A protein surface that combines an exposed strand edge, aromatic rings and charged side chains poses a mixed chemical problem: a binder must satisfy backbone hydrogen bonds and cover nonpolar atoms without burying unpaired charges. Such a site on 4-hydroxybenzoyl-CoA thioesterase from an Acidobacteriota bacterium was the target of an 80-residue minibinder. All structures and effects described here were predicted rather than measured, and real binding may differ.

Target sequence: MTDDFYRVNVRVHWADTDAAGVVWFGNFLRFFEEAEDELFRALGRTRMELIEDFGILMPRAEASCRFRSPARAEEVLEIGIAVESITDRRIAYKFEARERDTRRLVCEGAYRVACVSQKTFKATEFPAKLRGLFKRMDELVTAQRQDKSERGAGWA

Starting binder sequence: MTEEERAVAALAKRLLRKAVRRGGIFAFPEGVEPTVREVGNSTIADFEFPDGSTFRFTKSIDPEFGDVILSVRYDADSDN

Co-folded model of the target and the binder:
């Protein structure tokens, strides 16, 4: 189990599935975006605050999923998000989706996120202050693991 | 087009409607058809839009394990 992931639970709804009863690719991209939003919220920012505070947009320049097993309606997926790398112009995330109870690996994903000026809509560099938020990732992951352990230790 | 190319084009169109935004809002242009080709273990659908931006959808089969890998890339014209 990787210690680098910040984890967010997502329930698969029937509307997220196709005619075969499994989650289609586009909804995994949405699940990953939800995890990114929750990561920023845990770092003290909503997506709208990032736009307003830094004057930037963070479009997804690239995204991918490697599918390992299907996910079905009513399963709860634990979505892990980790920062793989940060440069002046790109953030690379990695993701995994696992069924919450069995830990069955459903998919592995990656995003490459660009930085675009809200004013000009042209590529720009990530502010140092924004990149600094990700320095607290280890603290977030540690805190989440401690909180989860304390809750689980009190229950049967 | 082969049956595989046709299927990948359809999936790429479906995904384009939902996945990629520039400047916060992206309207999907009607009637834009991808150029689709098979290269090695991948099938690639490329869209070119009137503003010069591009969207690439790729379906690959991992040759060792058979896993399906789906990926997308959006490029704005002015920066690359």
């Amino acid at each position: 189990m990787t210690d680098d992931f910040y984890r967010v639970n997502v329930r698969v709804h029937w509307a997220d599935t196709d005619a075969a009863g499994v989650v289609w690719f586009g909804n995994f991209l949405r699940f990953f975006e939800e995890a990114e939003d929750e990561l920023f919220r845990a770092l003290g920012r909503t997506r709208m605050e990032l736009i307003e505070d830094f004057g930037i947009l963070m479009p997804r320049a690239e995204a991918s999923c490697r599918f390992r097993s299907p996910a079905r309606a009513e399963e709860v997926l634990e979505i892990g998000i980790a920062v793989e790398s940060i440069t002046d112009r790109r953030i690379a995330y990695k993701f995994e989706a696992r069924e919450r109870d069995t830990r069955r690996l459903v998919c592995e994903g990656a995003y490459r996120v660009a930085c675009v000026s809200q004013k000009t809509f042209k590529a720009t560099e990530f502010p140092a202050k924004l990149r600094g938020l990700f320095k607290r990732m280890d603290e977030l992951v540690t805190a989440q693991r401690q909180d989860k352990s304390e809750r689980g230790a009190g229950w049967a | 087009m082969t049956e595989e190319e046709r299927a990948v084009a359809a999936l790429a169109k479906r995904l384009l409607r939902k996945a990629v935004r520039r400047g916060g809002i992206f309207a999907f242009p009607e009637g834009v058809e991808p150029t689709v080709r098979e290269v090695g273990n991948s099938t690639i659908a490329d869209f070119e839009f009137p503003d010069g931006s591009t969207f690439r959808f790729t379906k690959s089969i991992d040759p060792e394990f058979g896993d399906v890998i789906l990926s997308v890339r959006y490029d704005a014209d002015s920066d690359n």

In the starting model, binder strand 4 paired with the target strand running from A61 to F67, while binder helix 1 lay against the target's W24 and F25. Each variant was made from the best design so far and compared with it.

## Variant 1: L15H

Consider L15H, which was predicted to weaken binding greatly. In binder helix 1, L15 had rested against the target's W24 and F25. Histidine only grazed target L29, the binder shifted, and its F57 lost contact with F25. A polar ring was probably a poor substitute for leucine beside these aromatic side chains. The starting design was retained.

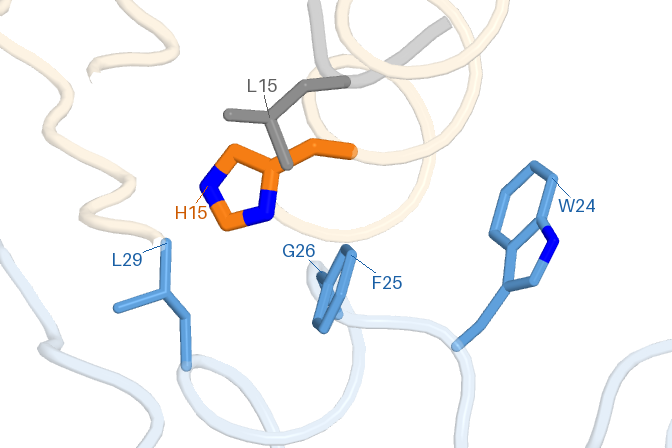
L15H near target W24, F25 and L29, with the old side chain in gray, the new one in orange and target residues in blue. The close-ups each come from a single predicted structure, whose polar contacts are dashed; the discussion ignores those that don't recur across predictions.

## Variant 2: V72Y

V72Y was expected to improve binding. Valine in binder strand 4 had touched target A63 and shared a backbone hydrogen bond with it. Tyrosine preserved both interactions, extended across target A61 and E62, and hydrogen-bonded to the backbone of R60. Binder I25 also met target L57. The longer side chain with its polar tip apparently reinforced the strand pairing, and the mutation was carried forward.

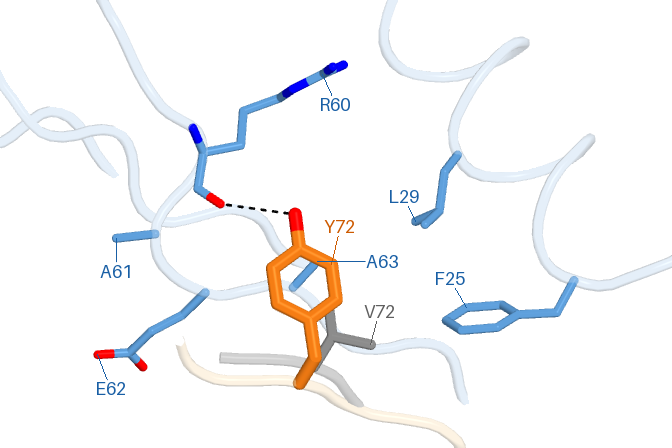
V72Y beside target R60, A61, E62 and A63.

## Variant 3: G24Y

When G24Y was introduced, predicted binding improved greatly. The glycine, in a binder loop, had scarcely reached target P59. Tyrosine lay against target L29, E33 and R60, hydrogen-bonded to E33 and paired its backbone with that of R60.

Nearby, binder R22 met target R30, K18 approached that same positive charge, and F26 replaced I25 against target L57. Binder V68 lost its packing against target F67. Filling a nearly unused space with both nonpolar contact and hydrogen bonds probably explained the gain, and Y24 was kept.

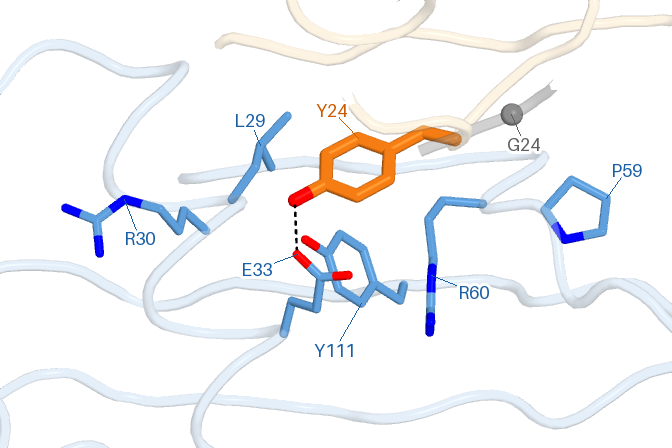
G24Y near target L29, E33 and R60, with the old binder laid onto the new pose.

## Variant 4: L11E

Once L11E was made, the modelled interaction remained about as strong as before. Leucine in binder helix 1 had leaned on target W24, whereas glutamate formed a hydrogen bond with it. Tryptophan offers both a nonpolar face and an NH donor, so one interaction may have compensated for the other. L11 stayed.

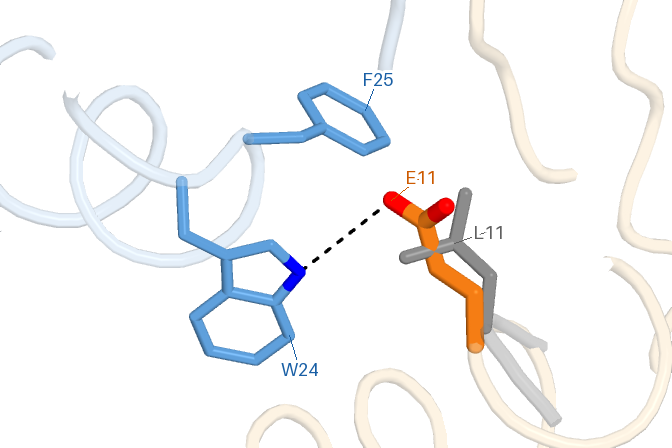
L11E beside target W24 and F25.

## Variant 5: I69D

Next came I69D, which worsened predicted binding. Isoleucine in binder strand 4 had supported target R66, but aspartate made only glancing contact with S64, C65 and R66. Binder D67 lost its salt bridge to R66 and Y72 its packing against target R60, although Y74 gained contact with target A61.

An acid near an arginine thus did not guarantee a salt bridge. Isoleucine, which favors strands and can contact arginine's hydrocarbon stem, seemed the better fit and was retained.

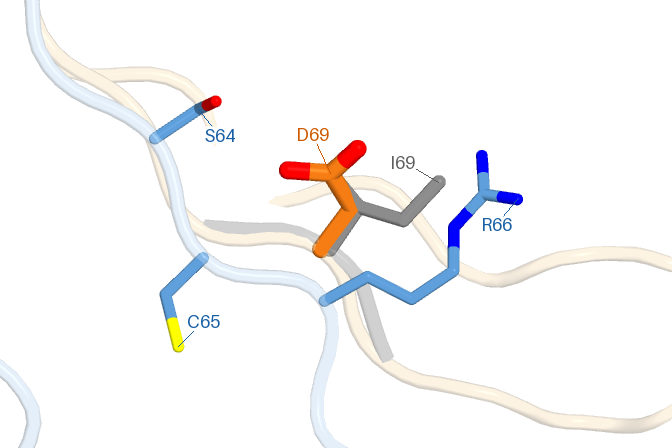
I69D opposite target S64, C65 and R66.

## Variant 6: K18S

K18S was expected to leave binding much as it was. Lysine in binder helix 1 had touched target W24 and G26 and hydrogen-bonded to N27, but lay near the like charge of R30. Serine kept only the W24 contact, while target L29 exchanged binder Y24 for Y72. Relief of repulsion may have offset the lost interactions. The mutation was not adopted.

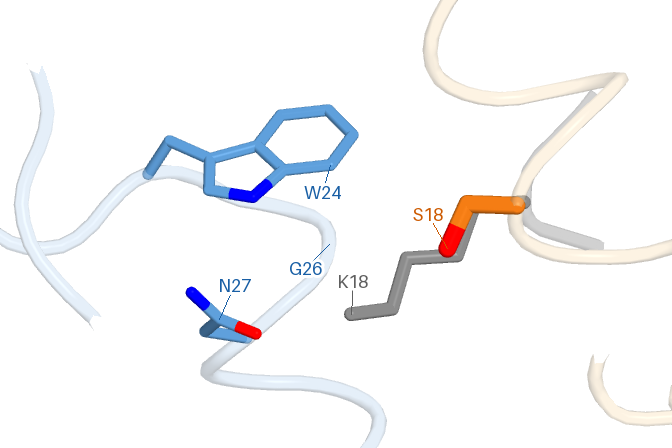
K18S near target W24, G26 and N27.

## Variant 7: L70F

When L70F entered the best design so far, computed binding weakened sharply. At this position in binder strand 4, both residues contacted target F25 and F67 and formed a backbone hydrogen bond with C65. Elsewhere, binder L11 lost target W24, and K18 moved away from target R30. The local contacts did not explain so large a penalty, though the bulkier ring may have displaced helix 1. Leucine was kept.

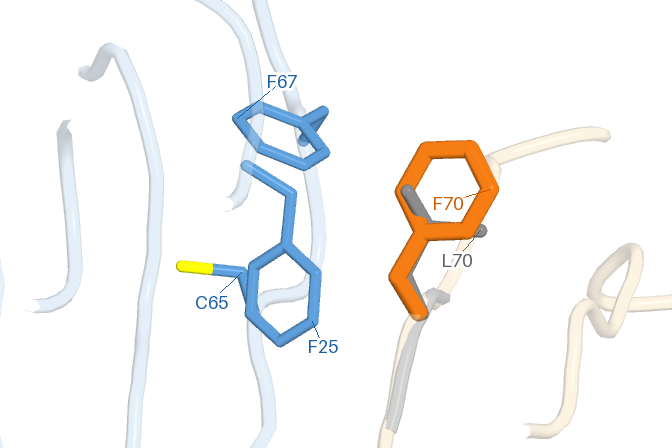
L70F with target F25, C65 and F67.

## Variant 8: F26Y

Once F26Y was made, predicted affinity was essentially preserved. Phenylalanine in the binder loop had covered a nonpolar patch formed by target L57, P59 and V116. Tyrosine held L57 and P59 but lost V116, suggesting that either ring covered enough of the patch and that the hydroxyl added little. F26 remained.

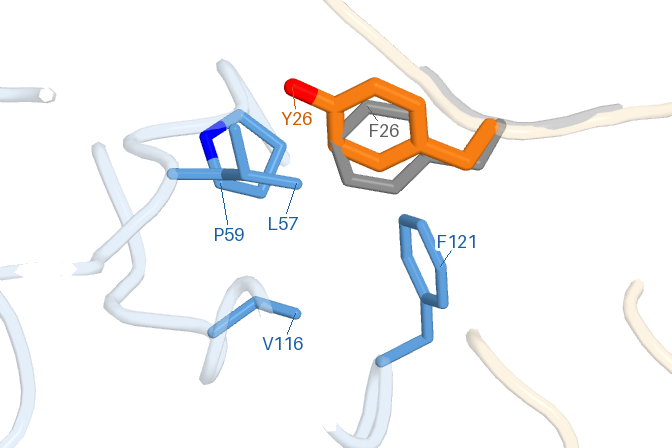
F26Y near target L57, P59 and V116.

## Variant 9: D62E

Consider D62E, which left modelled binding about the same. Aspartate in binder strand 3 had formed a salt bridge with target R66, whereas the longer glutamate hardly contacted it. The bridge apparently contributed little, perhaps because water competes well for surface charges. The mutation was set aside.

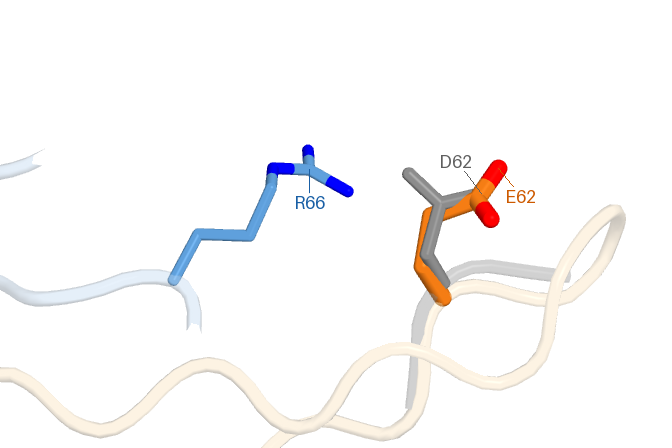
D62E beside target R66.

## Variant 10: R22W

R22W was expected to make little difference to binding. Arginine in binder helix 1 had lain against target R30 and formed a salt bridge with E33; tryptophan settled against G26 instead. Binder K18 lost both its hydrogen bond to target N27 and its proximity to R30. Binder Y24 left target L29, while V68 regained packing against target F67. These changes may have roughly cancelled, and R22 was retained.

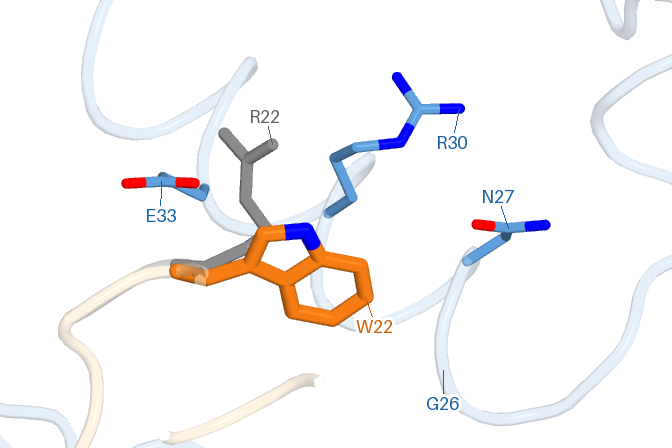
R22W near target G26, R30 and E33.

## Variant 11: Y74R

When Y74R was introduced, predicted binding deteriorated severely. Tyrosine in binder strand 4 had shared a backbone hydrogen bond with target A61, but with arginine the binder could not be placed reliably. Since arginine has the same backbone groups, that bond alone did not explain the result. The ring may have helped support the strand, or a positive charge may have been unwelcome near target R60. Y74 stayed.

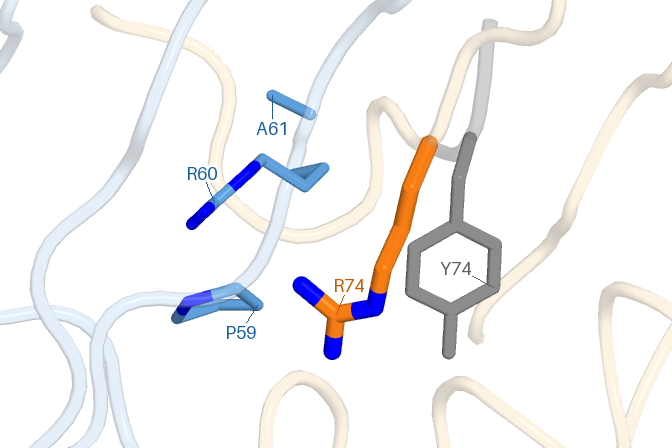
Y74R with target P59, R60 and A61.

## Variant 12: R73N

Once R73N was made, the computed interaction held at about the same strength. Arginine in binder strand 4 had rested against target E62. Asparagine maintained that contact and added a hydrogen bond, suggesting that a neutral polar group served as well here as a positive charge. With no clear gain, R73 was kept.

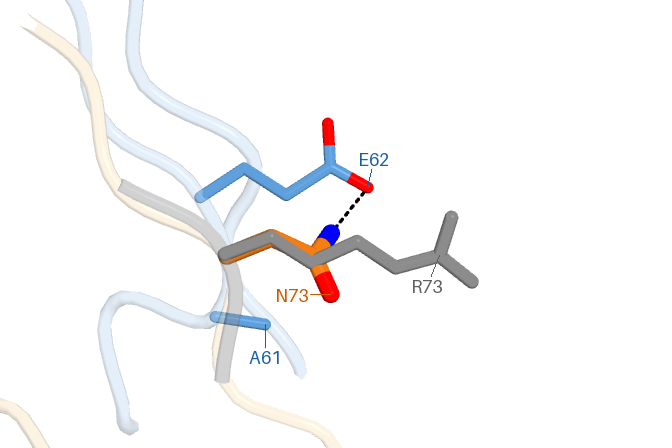
R73N opposite target A61 and E62.

## Variant 13: L15K/V68L

Take the pair L15K/V68L, which was predicted to weaken binding greatly. In binder helix 1, lysine gave up leucine's contacts with target W24 and F25 and found no stable partner. Binder L11 also lost W24, and K18 withdrew from target N27 and R30. In strand 4, L68 kept valine's backbone hydrogen bond to target F67 and added packing against it.

Neither mutation was tested alone, although the result resembled that of L15H and was consistent with a need for a nonpolar residue at position 15. Both were discarded.

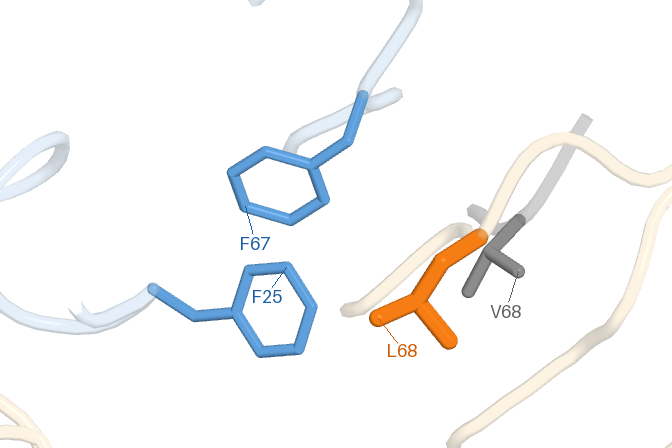
V68L beside target F25 and F67.

## Variant 14: K18F/D79L

K18F/D79L was expected to strengthen binding. In binder helix 1, phenylalanine kept lysine's contacts with target W24 and G26, giving up the hydrogen bond to N27 but removing the positive charge near R30. In the binder's terminal loop, D79 had lacked a steady partner, whereas leucine nestled against target A61 and A114 and hydrogen-bonded through its backbone to R90. Binder S78 gained a backbone hydrogen bond with target A123, while Y24 lost target L29.

Anchoring the tail, relieving repulsion or both could have accounted for the gain. The mutations were carried forward together.

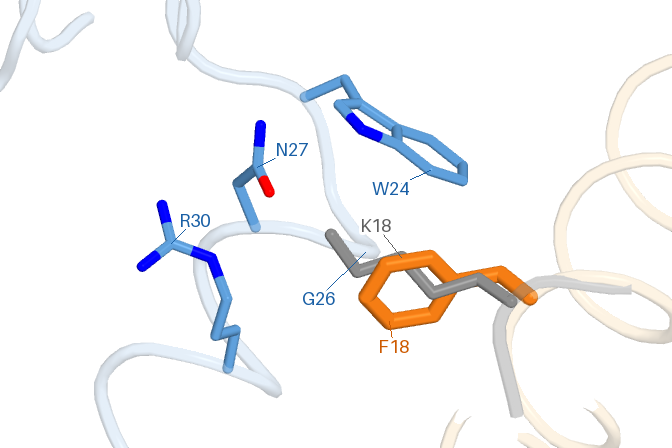
K18F near target W24, G26, N27 and R30.

## Variant 15: Y24R/L79Y

When Y24R/L79Y was introduced into the binder's loops, modelled binding weakened. Arginine kept tyrosine's packing against target E33 and R60 and the backbone bond to R60. It formed a salt bridge with E33, but also brought its charge close to that of R60. Y79 retained leucine's contacts and reached target P59 and V116 as well, while binder Y72 lost its packing against R60.

Repulsion at position 24 or crowding at 79 may have outweighed the added contacts, but the effects could not be separated. Neither mutation was kept.

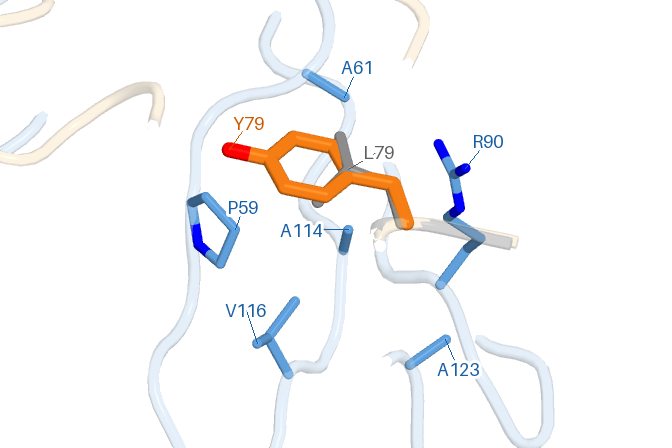
L79Y among target P59, A61, R90, A114 and V116.

## Variant 16: D62Q

Once D62Q was made, predicted binding was essentially unchanged. Aspartate in binder strand 3 had touched target R66 and paired with its charge, whereas glutamine made no lasting target contact. As with D62E, this suggested that the salt bridge was dispensable. D62 remained.

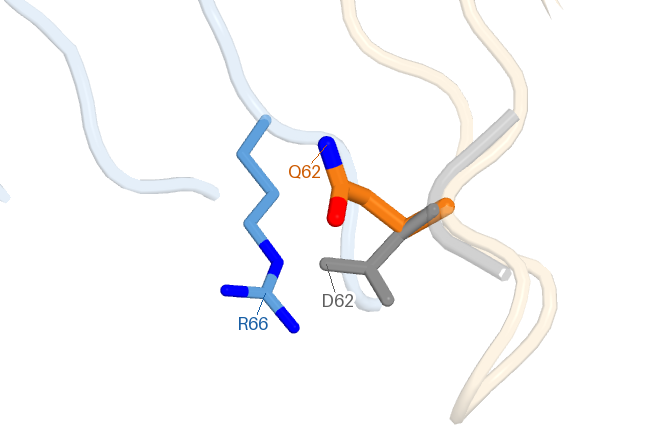
D62Q beside target R66.

## The final design and its interface

The best design overall carried K18F/G24Y/V72Y/D79L. It was predicted to bind far better than the start, with a confidently modelled interface.

Final binder sequence: MTEEERAVAALAKRLLRFAVRRGYIFAFPEGVEPTVREVGNSTIADFEFPDGSTFRFTKSIDPEFGDVILSYRYDADSLN

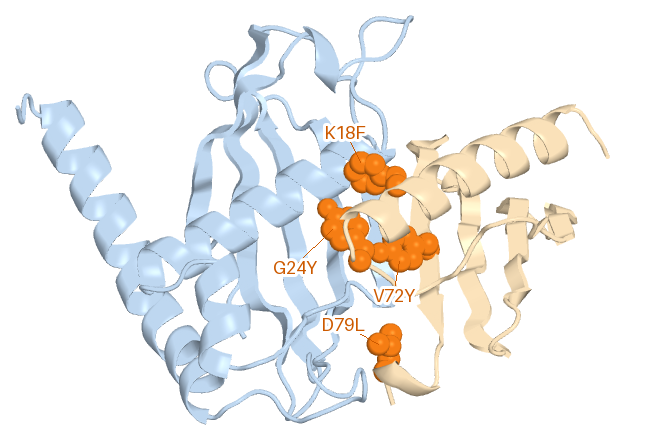
The final complex, with the target in pale blue, the binder in pale orange and side chains that differ from the start as orange spheres.

The predictions favored a binder that paired its backbone at positions 68, 70, 72 and 74 with the target's A61 to F67 strand and covered the adjoining aromatic patch, with leucine at 15 against target W24 and F25 and leucine at 70 against F25 and F67. They also favored tyrosines at binder positions 24 and 72, combining ring contacts with hydrogen bonds around target E33 and R60, along with isoleucine at 69 and tyrosine at 74. Nonpolar F18 and L79 were favored as a pair, and either aromatic ring tried at 26 served.

Binder positions 11, 22, 62 and 73 tolerated the substitutions tried. The models argued against polar or charged residues at 15, aspartate at 69, a bulky ring at 70, arginine at 74 and the combination of R24 with Y79.